Researcher: The target is dihydrodipicolinate reductase from Rhodobacterales, possibly just one domain of it, and the binder is a nanobody.

Target sequence: MSRLFKTLSLSAAVFGLLATSALAEGFQRVEDEANFVKLVKDRDLKRFGIRLQVSDSGQIVGRAFGQDVTGKWDWQNGFFCRDLYLSGKALDPDNCQLVEVRGNTVRFTSDMGRGDSAALRIE

Starting nanobody: EVQLVESGGGLVKPGGSLRLSCAASGFTFSDYAMAWFRQAPGKEREFVSAIYPDGSTDYADSVKGRFTISRDNAKNSLYLQMNSLRAEDTAVYYCAAFDPRKIDSNNDYWGQGTLVTVSS

A model of the two together, with the target as the first chain:
Amino acid sequence: MSRLFKTLSLSAAVFGLLATSALAEGFQRVEDEANFVKLVKDRDLKRFGIRLQVSDSGQIVGRAFGQDVTGKWDWQNGFFCRDLYLSGKALDPDNCQLVEVRGNTVRFTSDMGRGDSAALRIE
Amino acid sequence: EVQLVESGGGLVKPGGSLRLSCAASGFTFSDYAMAWFRQAPGKEREFVSAIYPDGSTDYADSVKGRFTISRDNAKNSLYLQMNSLRAEDTAVYYCAAFDPRKIDSNNDYWGQGTLVTVSS
């Protein structure tokens, strides 16, 4: 039996007392920094050819297609804002990204949700 | 529309050579990191080699010294020269493109692959 839960009501349908919903497929926005850190701290974010770690100290480290990735991030107004470097060369600086989660997948959407998206597994 | 089309695969004897090509379109080729991956029957896809916009390269240990990656930005083409081929090099070889400026967003494209068989 699928339980029907809206993204906002997965665990707290108290006032609506909504019974069943089939939710598992939707992404939910990660709106605050503490929840983001809980998702990613001490874990790898991975996609084909890429492995990143995002620390609670504001650092990004990893590898992409055999080259070192470094960077810095902070949380601004509900967005993940970051500077990235590939082998020391700056990439798309100061891009703020919408963050969403579905199970063990995190999705980043550039330009505060208006741009391209990438989904990475949390491992 | 992004397209990556591999060619040059085929049957070759151990110790032989083969040159793979990948024709790219639909993006600014010179801005992208390009790579070869391969997948042998029953195995996971594995990294072979990459070449970056600045011309630097990387190789998996298993192919270093035998394979040479190169690119021609004027022709939007990626190449893999494979020398001293071994039976364990048998795989489907995939061309991949990656925008290193957007590694945490939509930045990877894949071809459909070309089969390389190394057999007596």

What is the site like?

Modeller: It spans strands and loops, with hydrophobic target residues such as Phe48, Phe65 and Leu91 and charged ones such as Arg82, Asp92 and Asp116. Numbering is sequential along each chain, not an antibody scheme. All structures and binding effects here are model predictions, so experiments might show something different.

Researcher: What does Ser105Ile do in the binder's CDR3?

Modeller: The starting design has no reliable pose, so the serine's partners are unknown. The substitution is predicted to be neutral. The pose stays uncertain, and the start remains the incumbent, the best design so far.

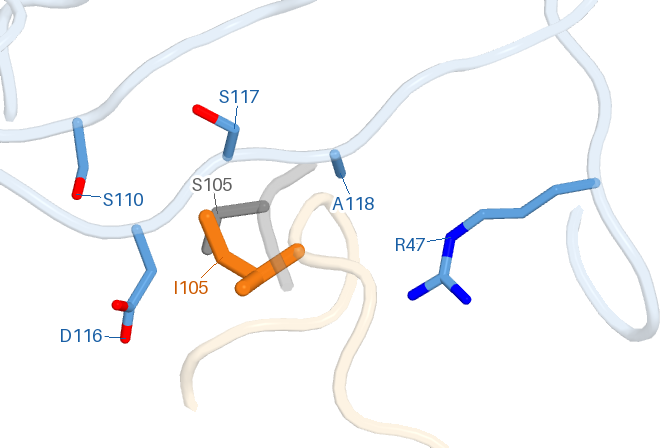
Binder Ser105Ile, with the old side chain gray, the new one orange, and target Arg47, Ser110 and Asp116 blue. Dashes in these pictures mark polar contacts in a single prediction; the text goes by what most predictions agree on, which may be fewer bonds.

Researcher: And Ile103Asn, in the same loop?

Modeller: The isoleucine's contacts are also unknown. Predicted binding is weaker, so isoleucine stays. Losing hydrophobic surface may matter, but there is no dependable pose to confirm it.

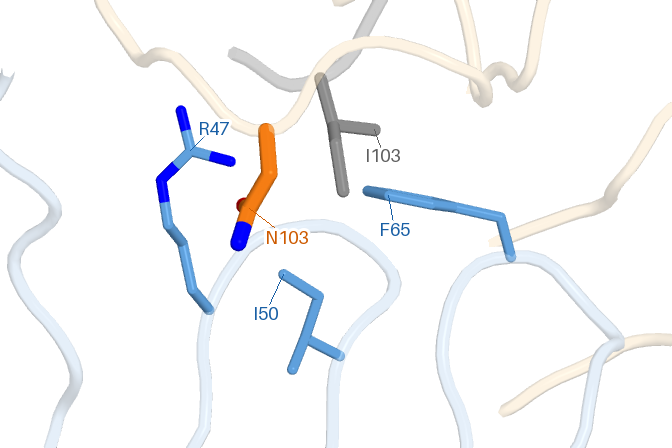
Ile103Asn with target Arg47, Ile50 and Phe65, the old binder overlaid on the new pose.

Researcher: What about Tyr52Val in CDR2 with Arg101Trp in CDR3?

Modeller: Neither original residue has assignable contacts. The pair is expected to leave affinity about the same and is dropped. Val52 rests against target Gln67, and Trp101 against target Lys89, Ala90 and Leu91, so plausible contacts alone need not mean improvement.

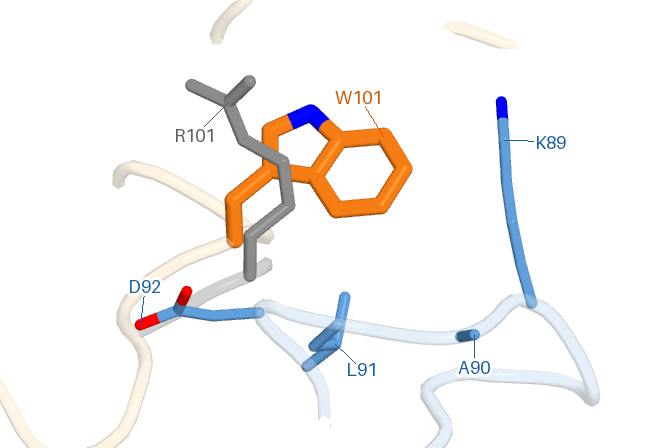
Arg101Trp with target Lys89, Ala90, Leu91 and Asp92.

Researcher: And Ser56Gly in CDR2 with Lys102Arg in CDR3?

Modeller: Their starting partners are unknown too. This variant is predicted to be neutral and cannot be placed reliably. Neither substitution is kept.

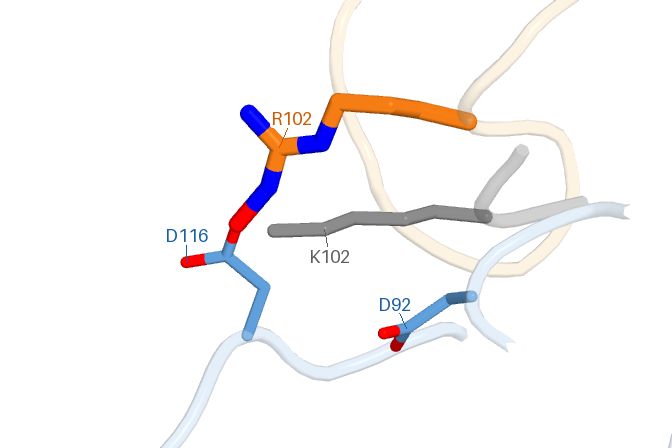
Lys102Arg with target Asp92 and Asp116.

Researcher: How does Ser105Thr fare?

Modeller: It adds a methyl group to the still unplaced serine. Predicted binding is essentially unchanged, the pose remains unresolved, and serine stays.

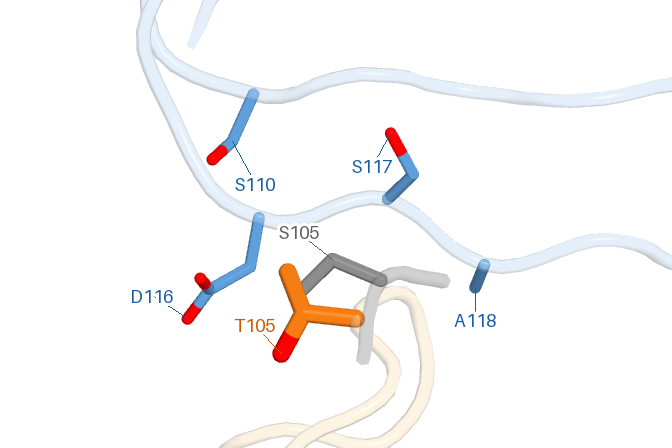
Ser105Thr with target Ser110, Asp116, Ser117 and Ala118.

Researcher: And Ser105Glu?

Modeller: Replacing that same serine with an acid is expected to reduce affinity, so it is discarded. Repulsion from target aspartates is conceivable, but without a trustworthy pose that is a guess.

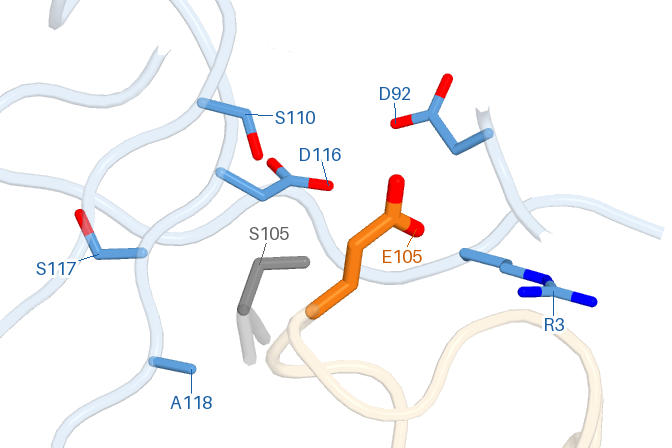
Ser105Glu with target Asp92, Ser110 and Asp116.

Researcher: What about Ile103Asp?

Modeller: The isoleucine still has no known partners. The substitution is predicted to be deleterious and is set aside, again with no clear pose. Together with the asparagine variant, it suggests that this position prefers a hydrophobic side chain.

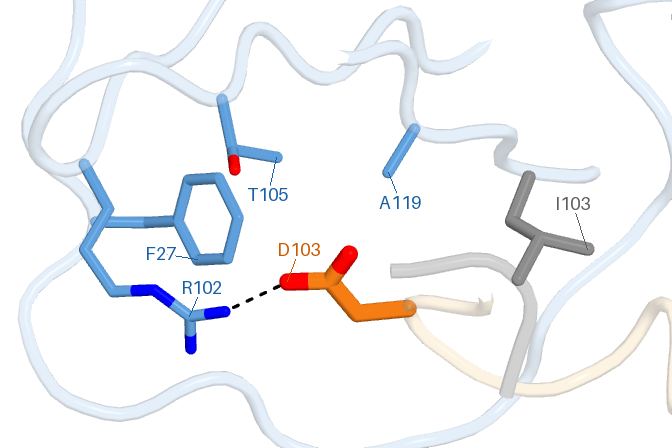
Ile103Asp with target Phe27, Arg102, Thr105 and Ala119, the old binder overlaid on the new pose.

Researcher: What happens with Asp58Ser in CDR2?

Modeller: The aspartate's contacts are undefined. This variant is expected to be a stronger binder and becomes the incumbent. Ser58 lies against target Gly66 and hydrogen-bonds to its backbone. A small, neutral hydroxyl probably suits this close approach better than a carboxylate, which is costly to strip of water.

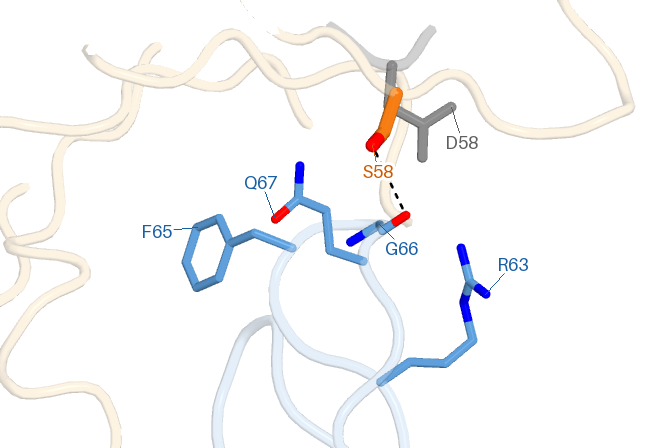
Asp58Ser with target Arg63, Phe65, Gly66 and Gln67.

Researcher: And Ala33Leu in CDR1 together with Ser105Tyr?

Modeller: In the incumbent, Ala33 has no consistent partner, while Ser105 touches target Asp116. The pair is expected to enhance affinity, and both are carried forward.

Leu33 makes no steady contact here. Tyr105 hydrogen-bonds to target Arg82, Asp92 and Gln97 and packs against Asp92, Ser110, Asp116 and Ser117. Its ring seems to fill space while delivering a hydroxyl to a polar cluster, though this variant cannot separate the two substitutions. Elsewhere, target Phe65 gains a backbone hydrogen bond from binder Ser58 and packing from Ile103, but loses contact with binder Ala35.

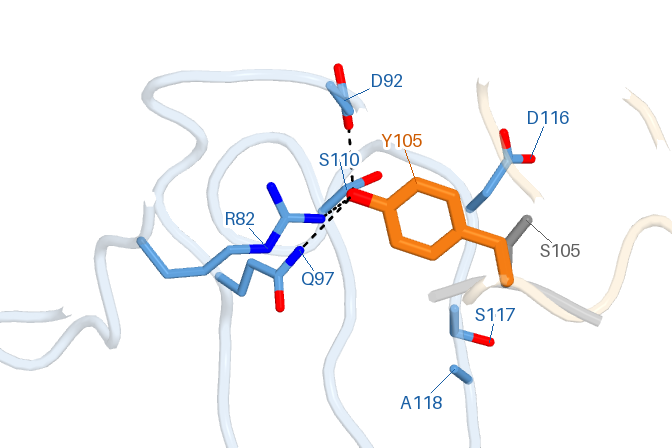
Ser105Tyr with target Arg82, Asp92, Gln97 and Asp116.

Researcher: What does Ser58Asn do?

Modeller: Ser58 now bonds to the backbone of target Phe65 and sits against Gly66. Predicted binding is about the same, so serine is retained. Asn58 instead touches target Gln67, which also gains a hydrogen bond from binder Tyr52. The new contacts may offset the lost ones.

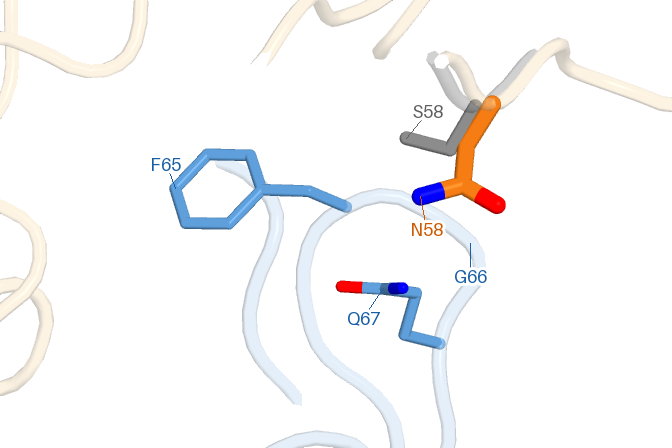
Ser58Asn with target Phe65, Gly66 and Gln67.

Researcher: And Pro100Tyr in CDR3?

Modeller: The proline only grazes target Leu91. Predicted binding is far stronger with tyrosine, making this the incumbent. Tyr100 packs against target Lys89, whose long aliphatic stem suits an aromatic ring. Binder Asn106 gains packing with target Arg47, and binder Asp104 trades target Leu84 for Leu91, although it also approaches the like-charged Asp92. Removing proline's backbone constraint may let the loop settle, so the ring need not explain the whole gain.

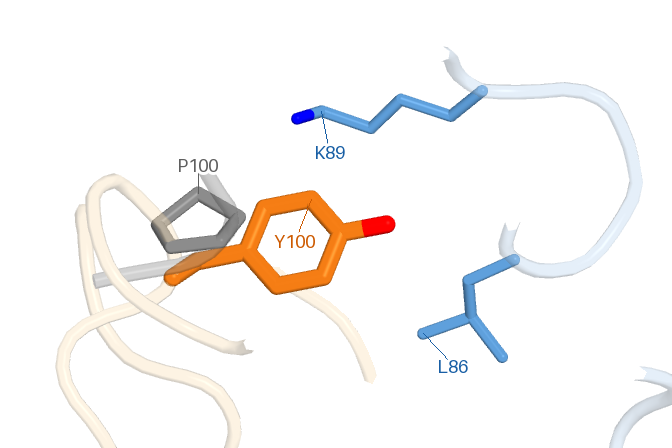
Pro100Tyr with target Leu86 and Lys89.

Researcher: What about Lys102Arg alone, on this incumbent?

Modeller: Lys102 forms a salt bridge with target Asp116. Arginine is expected to reduce affinity sharply, so lysine stays. That bridge survives, but binder Glu44 loses its own with target Arg121, and binder Asp104 moves from target Leu91 back to Leu84. The bulkier group may shift how the nanobody sits. Its earlier neutral showing, alongside Ser56Gly, perhaps reflects having no settled interface to disturb.

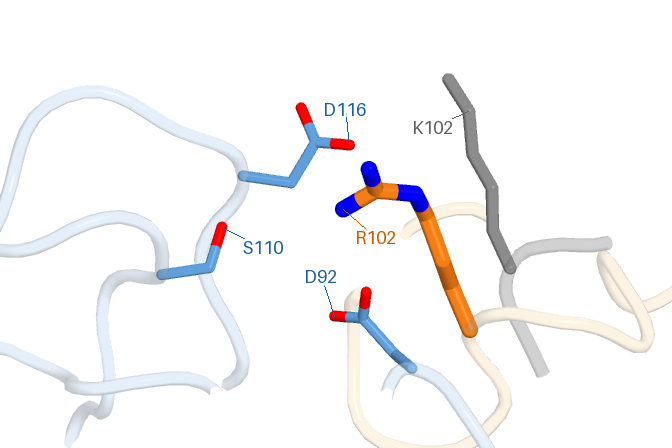
Lys102Arg with target Asp92, Ser110 and Asp116.

Researcher: And Arg101Glu, next door?

Modeller: Arg101 has no lasting contact with the target. Reversing its charge is predicted to be neutral, and the incumbent stands. Glutamate finds no partner either, which probably explains the tolerance.

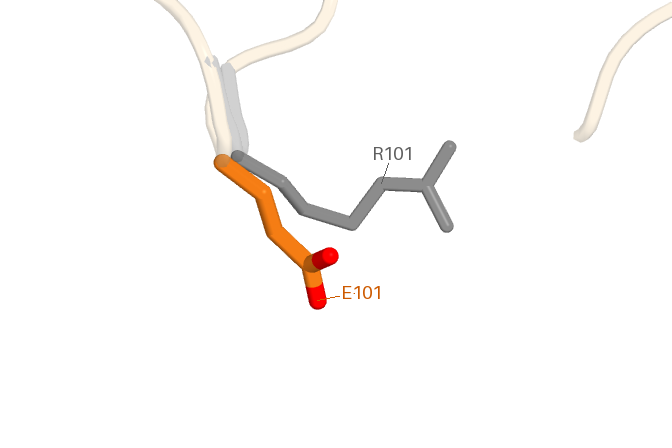
Arg101Glu, with no target residue near enough to draw.

Researcher: What about Tyr105Ser with Asn107Ala, both in CDR3?

Modeller: Tyr105 bonds to target Arg82, Asp92 and Gln97, while Asn107 has no regular partner. The variant is expected to be a much weaker binder and is dropped. Ser105 still bonds to Gln97, touches target Phe108 and Ser110, and pairs backbones with Ser117, but the bonds to Arg82 and Asp92 disappear. So does binder Glu44's salt bridge. Ala107 only brushes the target. Losing tyrosine's reach is the likelier cause, though either substitution could contribute.

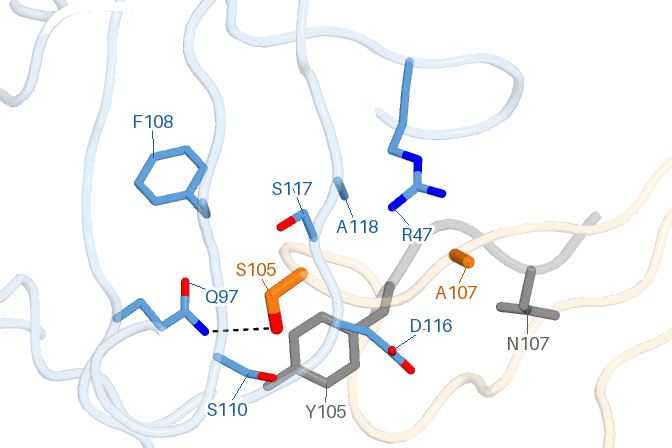
Tyr105Ser and Asn107Ala with target Arg47, Gln97, Phe108, Ser110 and Ser117.

Researcher: And Tyr105Ile by itself?

Modeller: This replaces the same hydrogen-bonding ring with a branched hydrocarbon. It is predicted to be strongly deleterious, so tyrosine remains. Ile105 makes only glancing contact with target Arg47 and Ala118, and binder Asn106 loses its hydrogen bond to Arg47. This isolates tyrosine's importance: hydrophobicity alone apparently cannot replace its shape and hydroxyl, consistent with isoleucine offering nothing over serine earlier.

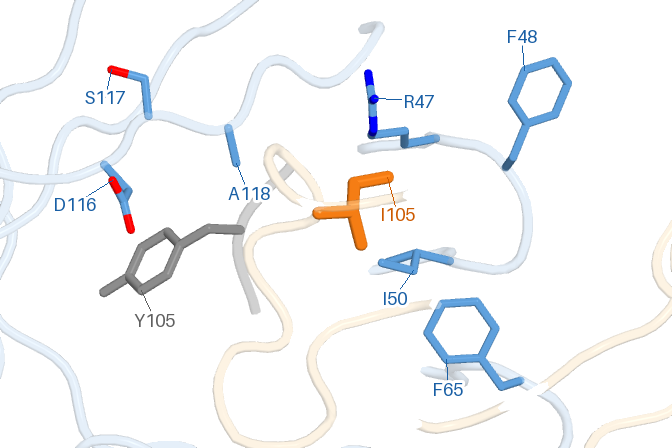
Tyr105Ile with target Arg47, Asp116, Ser117 and Ala118.

Researcher: What does Phe98Met do, at the base of CDR3?

Modeller: Phe98 packs against target Phe65. With methionine, predicted binding is far weaker, and the substitution is not kept. Met98 still touches Phe65, as binder Ala35 and Phe37 now do, but binder Ile103 loses its contact with that ring. A flexible chain probably organizes this hydrophobic cluster less well than a flat aromatic group.

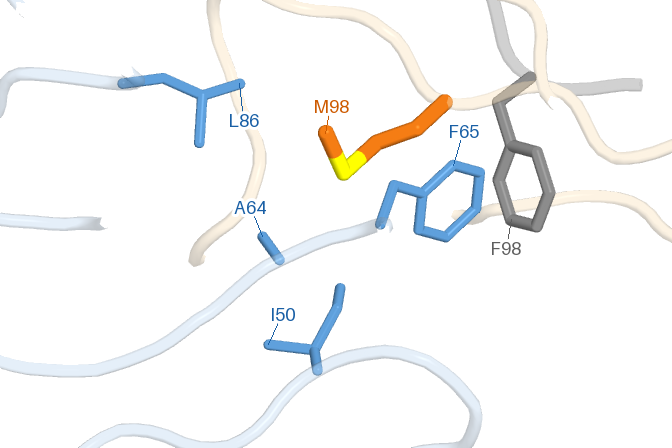
Phe98Met with target Ile50, Ala64, Phe65 and Leu86.

Researcher: Which design is best overall?

Modeller: The one carrying Ala33Leu, Asp58Ser, Pro100Tyr and Ser105Tyr. Its predicted binding is far stronger than the start's, and its interface is modelled with confidence.

Final sequence: EVQLVESGGGLVKPGGSLRLSCAASGFTFSDYLMAWFRQAPGKEREFVSAIYPDGSTSYADSVKGRFTISRDNAKNSLYLQMNSLRAEDTAVYYCAAFDYRKIDYNNDYWGQGTLVTVSS

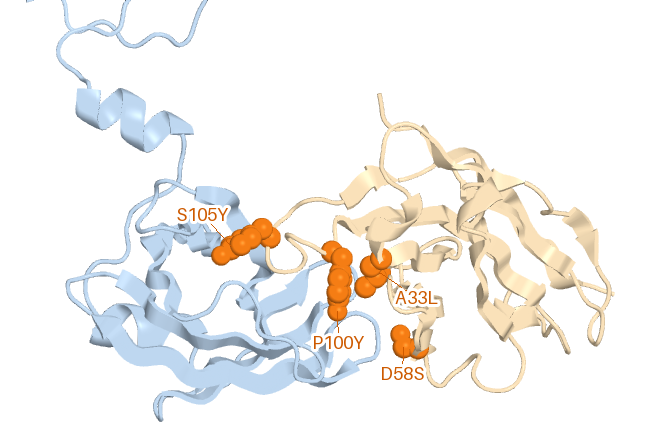
The final complex, with the target pale blue, the binder pale orange, and side chains that differ from the start as orange spheres.

Researcher: So what does this target want from a binder?

Modeller: The predictions favor hydrophobic cover for two target phenylalanines. In the final model, binder Leu33, Phe47, Phe98 and Ile103 surround Phe65, while framework Phe37, Arg45 and Trp110 meet Phe48. The variants support an aromatic ring at 98 and, less securely, a hydrophobic side chain at 103.

They also favor tyrosine at binder position 105 to reach target Arg82, Asp92 and Gln97, tyrosine at 100 against target Lys89, and lysine at 102 opposite target Asp116. Position 58 suits a neutral polar residue, serine or asparagine, while 101 appears tolerant.

The choices to avoid are aspartate at 58, proline at 100, asparagine or aspartate at 103, and small, aliphatic or acidic replacements for Tyr105. Even conservative substitutions such as Lys102Arg and Phe98Met can preserve their local contact while greatly weakening predicted binding.